A loop proline of the bacterial flagellar assembly factor FliW stands out at the site considered here, ringed by side chains of a nanobody (VHH). The structures and every effect on binding described below are estimates from a structure prediction model, presumably sensible but never measured.

Target sequence: MLTVSTTRFGDILIEEDRVIHFPEGLLGFPDQKAFIIQQHKPGSFFYWLQSINLPYLAFVIINPFLGEKDYLKELPPSDQLYFNGIEDGHTLALALVTIKPESVPPLTMNLVGPVIINLENRIGRQVVLSTTRFSCRHPLVLAQ

Starting nanobody: EVQLVESGGGLVQAGGSLRLSCVASGISGMSLLMAWYRQPPGNERDWVATIEGDSTRYADSVKGRFTVSRDNAKNTLYLQMNSLEPEDTATYYCWDAEYIIWGQGTLVTVSS

This is the structural model for those sequences.
């Protein structure tokens, strides 16, 4: 068991196998190499990619397929290779979300720099796709 | 299923007041970050006010006239609108950042 201090959730006790290792960190955070995924609340689409070492450092993340159903198939073949294992449940793909309520749209997701996690070994990386079809500030709109 | 339902819109004379309500249903607690937007006829949707925890922020055009508040026990977000002007005429929308959902809107018409 590991205690993780967070500003958002207080101290939480987690199993060590929940830790996702990022050998190269995240873009802009190369020294932050260990994260957990924490659900925001029941019924929310948001999760937090929470640093285990810096209590206040967390990124809002979402399943990109909720906001862009054709995300994978609209990528060039070279980009699609990063997503191998997603249909088998061995790979998890996540998009970083920016929330700016004073803006319209107030929510965007980064579809150029997804976080890709191998669920078998718990190694994650943030990749930079070659696509020009999507944006790092892609509007996040969920159909009702 | 999460829903936001706005109410309290209507026709009001300039200088008057209205209180809008946004009731959230299908939730397990009010979201920390919620906001009001408005869309004037034939125009883009604009931000009006935000509440995040106990903190509030307002667009410059409504500061001092509008107040956002909430009642967590009733799952309700409010917008108190005072000293209304014809330029405040719009459909007002409630937005929940955490569930990523908009309400259907309530129309406010301010007559001169």
């Amino acid at each position: 068991m590991l205690t993780v201090s967070t500003t958002r959730f207080g101290d939480i006790l987690i199993e060590e196998d929940r830790v996702i290792h990022f050998p190269e960190g995240l873009l802009g955070f190369p020294d932050q190499k260990a994260f957990i995924i924490q659900q925001h609340k029941p019924g929310s689409f948001f999760y937090w990619l929470q640093s285990i070492n810096l209590p206040y450092l967390a990124f809002v993340i979402i399943n990109p397929f909720l906001g862009e159903k054709d995300y994978l198939k609209e990528l060039p073949p070279s980009d699609q290779l990063y997503f191998n294992g997603i249909e088998d449940g061995h790979t998890l793909a996540l998009a970083l979300v920016t929330i700016k309520p004073e803006s319209v749209p107030p929510l965007t997701m980064n579809l150029v720099g997804p976080v890709i996690i191998n669920l078998e070994n718990r190694i994650g990386r943030q990749v930079v796709l070659s696509t020009t079809r999507f944006s790092c500030r892609h509007p996040l709109v969920l159909a009702q | 299923e999460v829903q936001l339902v706005e109410s309290g819109g209507g026709l009001v004379q300039a200088g008057g007041s209205l209180r809008l309500s946004c009731v959230a249903s299908g939730i397990s607690g009010m979201s920390l970050l919620m906001a009001w937007y408005r869309q004037p006829p034939g125009n883009e949707r604009d931000w009006v006010a935000t509440i995040e925890g106990d903190s509030t922020r307002y667009a410059d055009s409504v500061k001092g006239r509008f107040t956002v508040s909430r009642d967590n026990a009733k799952n309700t977000l409010y917008l108190q609108m005072n000293s209304l002007e014809p330029e405040d005429t719009a459909t007002y929308y409630c937005w929940d950042a955490e569930y990523i959902i908009w309400g259907q809107g309530t129309l406010v018409t301010v007559s001169s």

Numbering runs sequentially along each chain, not by an antibody scheme. The proline is target P101. Binder L33, W47 and T50 lie against it, binder Y37 hydrogen-bonds to its backbone, and binder R57 forms a salt bridge with target E102. In CDR3, W95 rests on target P106 and L107, I100 meets target F45, F46, L107 and L142, and E98 pairs with target H40 and K41. Each variant is built on and compared with the reference, the best design so far.

G29K+L33W, in CDR1, makes predicted binding much weaker. In the reference, G29 only grazes target K41 and L33 leans on target P101, whereas the variant cannot be placed reliably. Tryptophan may be too bulky beside the proline, but the two mutations are not tested apart.

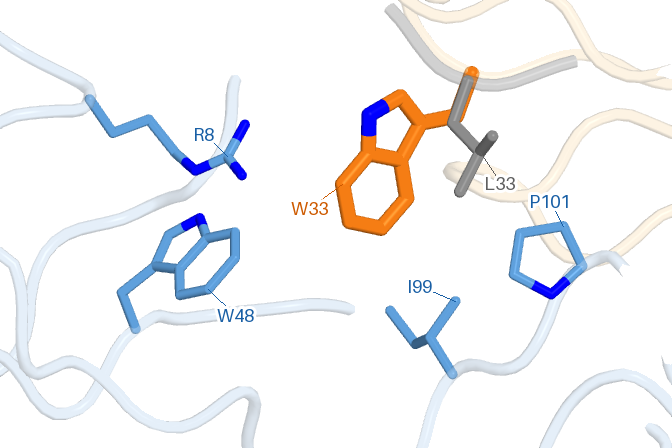
L33W near target R8, W48, I99 and P101, with the old side chain gray, the new one orange and target residues blue. These views use one predicted model apiece and draw its polar contacts as dashes; a bond that most other predictions lack is treated as absent in the text.

With E98D, computed binding goes up, and this variant becomes the reference. Aspartate keeps the hydrogen bond to target H40 and the salt bridge to K41, while adding packing against K41 and a backbone hydrogen bond to S44. The same charge on a shorter arm seems to fit this polar loop more closely.

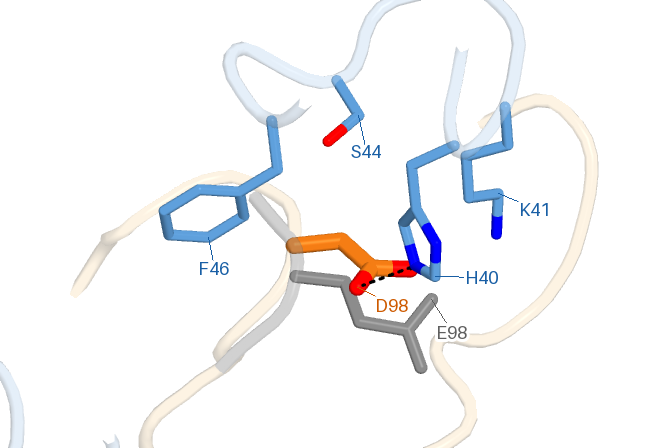
E98D with target H40, K41, S44 and F46.

A97F, in CDR3, is predicted to be roughly neutral and is not kept. Alanine hardly reaches target F46, while phenylalanine contacts target H40, F46, I99 and L107. However, binder D98 stops packing against target H40, and binder Y99 against target S44, which may cancel the gain.

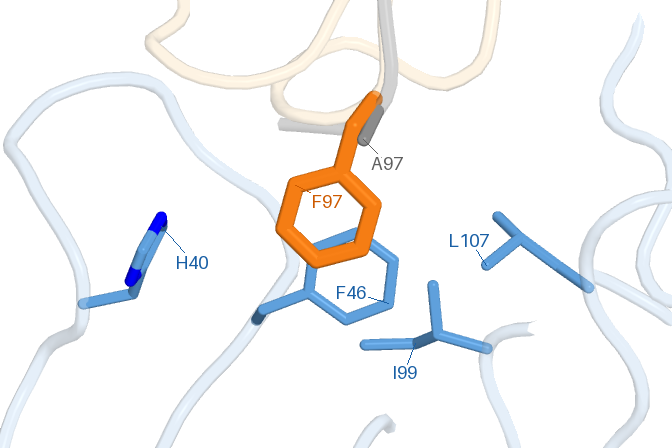
A97F among target H40, F46, I99 and L107.

For Y99I, also in CDR3, the predicted effect is negative. Tyrosine lies along target G43 and S44, but isoleucine merely brushes target L107, and binder D98 loses its backbone hydrogen bond to S44. New contacts from binder I27, Y37 and W95 apparently do not compensate. A β-branched residue may suit this part of the loop poorly.

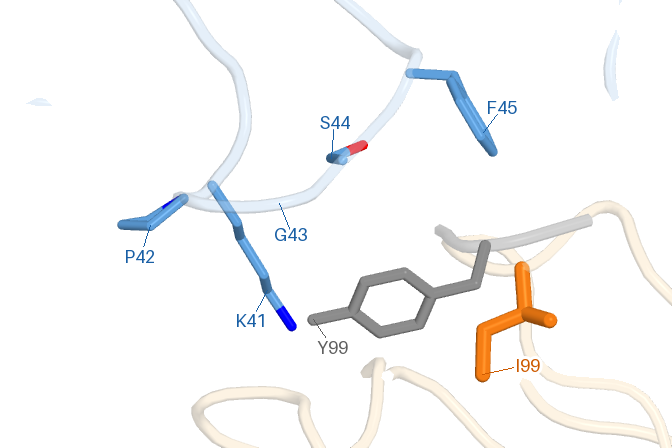
Y99I beside the target stretch from K41 to F45.

Y99H improves the modelled interface greatly and is carried forward. Histidine gives up the tyrosine's packing and only skims target F45 and L142, while binder D98 loses its packing against target H40 and its backbone bond to S44. These contacts do not explain the gain.

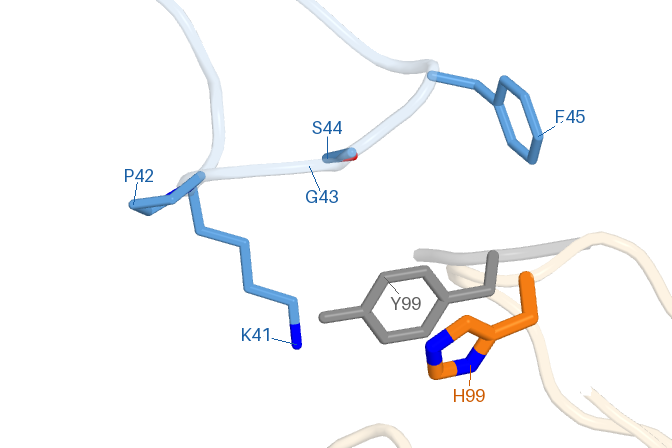
Y99H beside target K41, P42, G43, S44 and F45.

R57K+W95V sends computed binding sharply down. No dependable pose remains to compare with the reference, where R57 pairs with target E102 and W95 covers target P106 and L107. Lysine keeps the charge, while valine removes a broad aromatic face, so W95V is the likelier cause, though this pair cannot establish that.

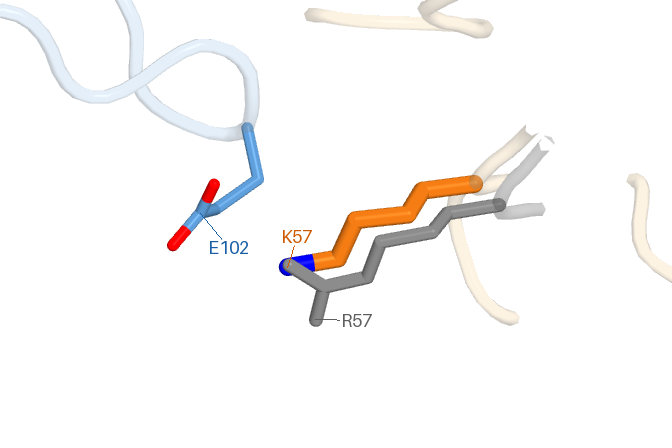
R57K with target E102.

W95Y is predicted to be strongly deleterious. Tyrosine still meets target P106 but no longer L107. Binder I100 also loses that leucine and binder L33 comes off target P101, although framework R45 and W102 gain contact with target V104. The smaller ring may let the nanobody settle differently.

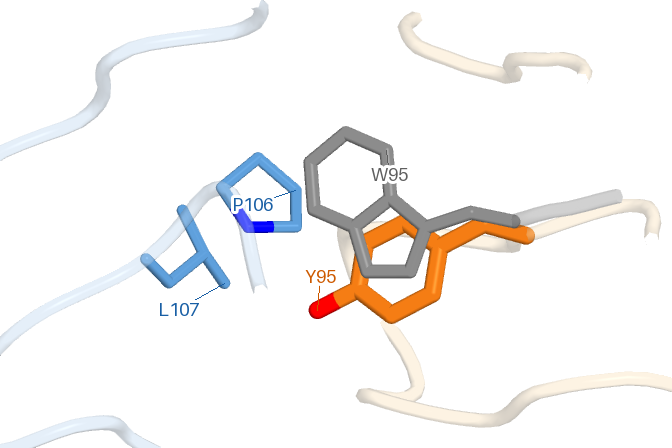
W95Y against target P106 and L107.

Under L33W+A97M, the modelled interface deteriorates severely. The reference has L33 on target P101 and A97 just touching target F46 and L107, while the variant has no trustworthy placement. Both mutations add bulk, so crowding is plausible, but neither can be blamed individually.

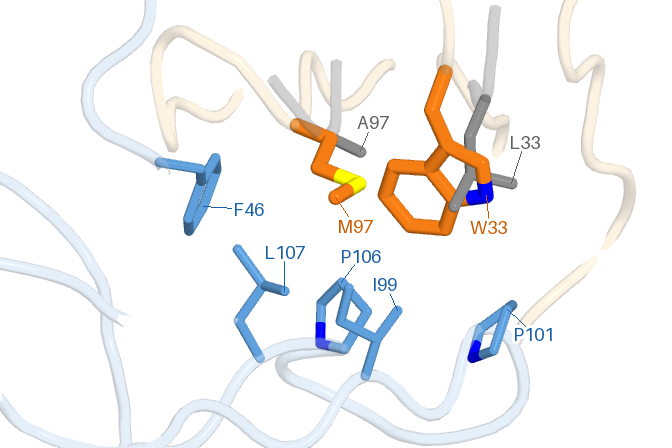
A97M and L33W with target F46, I99, P101, P106 and L107.

T50S+D98G has a large negative predicted effect. Serine lacks a methyl group of the threonine that sits against target P101, and glycine removes the carboxylate paired with target K41 while probably loosening CDR3. Either could contribute, and the resulting pose is too uncertain to read.

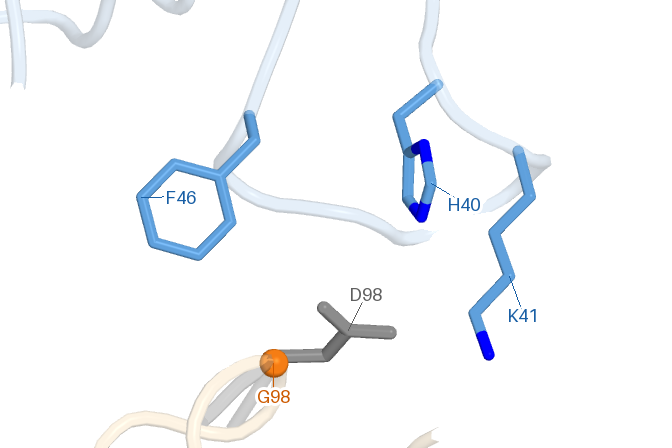
D98G near target H40, K41 and F46.

A97R leaves predicted binding far weaker, with no well-defined complex. The alanine it replaces lies at the edge of target F46 and L107, a hydrophobic setting that probably accommodates a long, charged side chain badly.

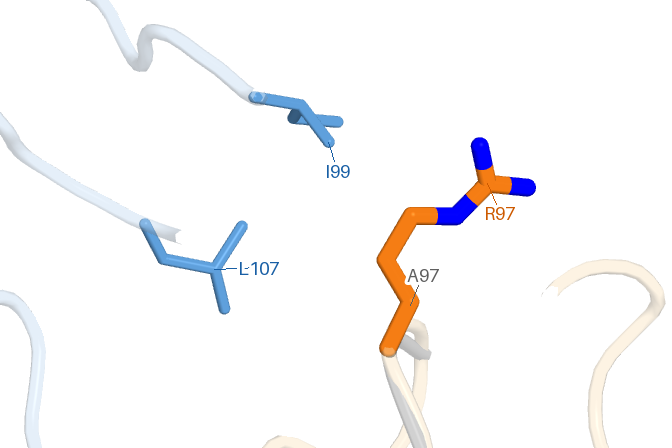
A97R, laid onto the earlier design's pose, with target I99 and L107.

With A97F, now alongside binder H99, computed binding drops steeply. The ring turns alanine's slight contacts into packing against target F46, I99 and L107, so the contacts do not account for the loss. The same mutation is about neutral alongside binder Y99, suggesting that its cost depends on the rest of CDR3.

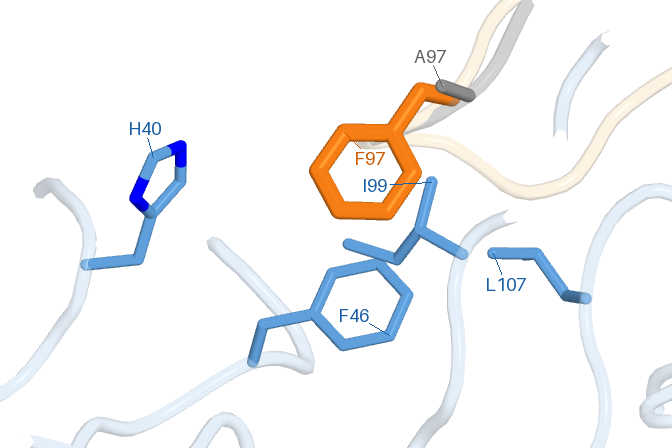
A97F with target H40, F46, I99 and L107.

A97Y is predicted to be highly deleterious. Tyrosine reaches target I99, P106 and L107, well beyond alanine's light touch, but binder L33 and T50 both lose target P101. The ring may be levering the nanobody away from the proline.

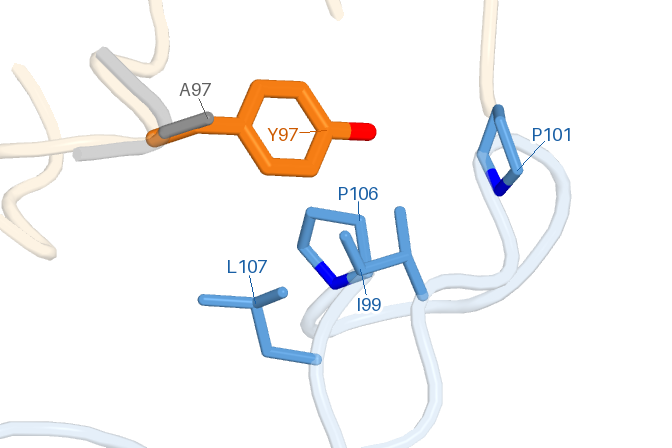
A97Y among target I99, P101, P106 and L107.

G29E+L32D, in CDR1, gives stronger predicted binding, and both mutations enter the reference. Neither position has a steady target contact beforehand. Afterwards E29 still has none, D32 just reaches target K41, and binder D98 loses its salt bridge to that lysine. Extra negative charge near the lysine might help, but the contacts offer no clear explanation, and neither mutation can take the credit alone.

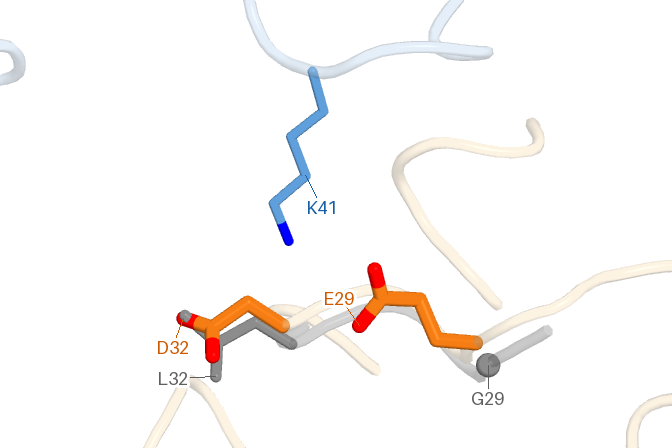
L32D and G29E with target K41.

R57H+W95M makes the modelled interface deteriorate badly, leaving no reliable pose. Histidine is shorter than arginine and mostly uncharged, so it is unlikely to keep the salt bridge to target E102. Methionine lacks the flat ring that covers target P106 and L107. Either loss, or both, could be responsible.

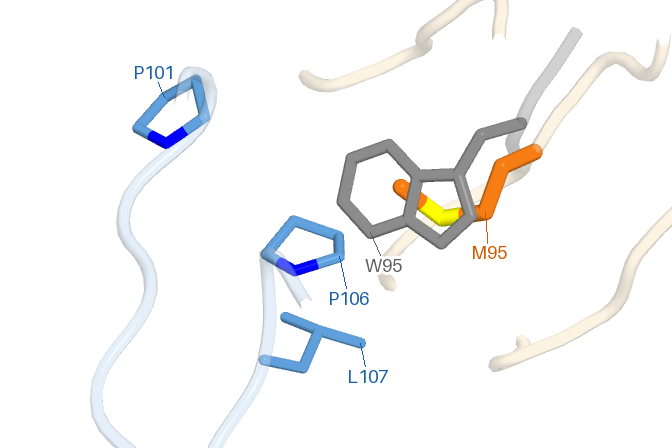
W95M near target P101, P106 and L107.

S55E, in CDR2, leaves computed binding about level and is not adopted. Neither serine nor glutamate makes a lasting contact with the target, consistent with a position outside the interface.

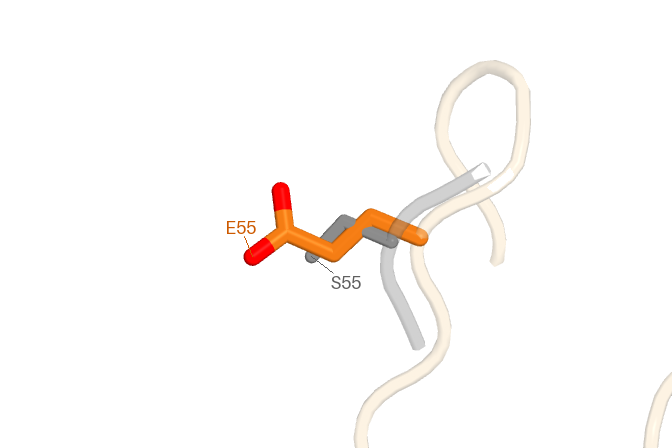
S55E, with no target residue close enough to be drawn.

For W95Y, this time with the acidic CDR1, the predicted effect is strongly negative. Tyrosine retains both target P106 and L107, and binder D98 regains its salt bridge to target K41, so the contacts alone do not explain it. The larger indole may simply cover this patch better, which would fit every replacement tried at binder position 95.

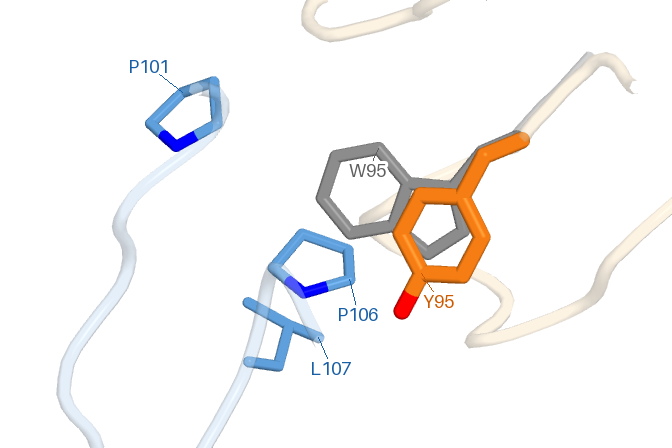
W95Y with target P101, P106 and L107.

The best design overall is G29E+L32D+E98D+Y99H. Its predicted binding is much stronger than that of the starting nanobody, and its interface is modelled with confidence.

Final nanobody: EVQLVESGGGLVQAGGSLRLSCVASGISEMSDLMAWYRQPPGNERDWVATIEGDSTRYADSVKGRFTVSRDNAKNTLYLQMNSLEPEDTATYYCWDADHIIWGQGTLVTVSS

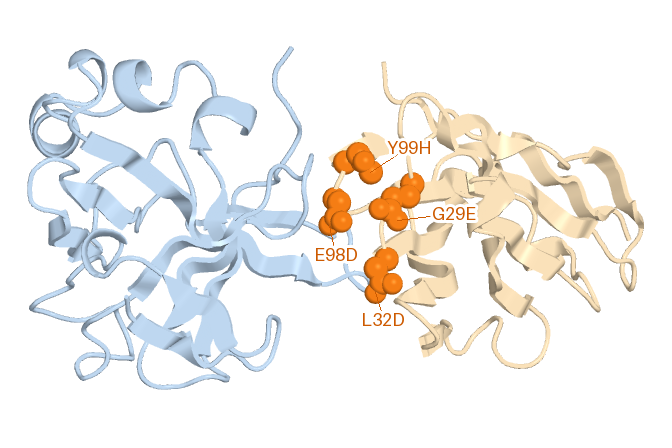
The whole final complex, with FliW pale blue, the nanobody pale orange and the side chains that differ from the start as orange spheres.

Against FliW, the predictions favor a binder that encloses target P101 with L33, W47 and T50, hydrogen-bonds its backbone through Y37, and offers R57 to target E102. The neighboring hydrophobic surface calls for tryptophan at binder position 95 over target P106 and L107, supported by binder W102 on P106 and by binder I100 against target F45, F46, L107, L140 and L142. Near target H40 and K41, they favor a short acid at binder position 98, histidine over tyrosine or isoleucine at 99, and the acidic pair at 29 and 32.

Binder position 97 is best left as alanine, since the larger residues tried are predicted to be neutral at best, even when they add contacts. Replacing binder W95 is disfavored even with tyrosine. So are the combinations that enlarge binder L33, replace R57, or trim T50 and D98, although the individual shares of those mutations remain unresolved.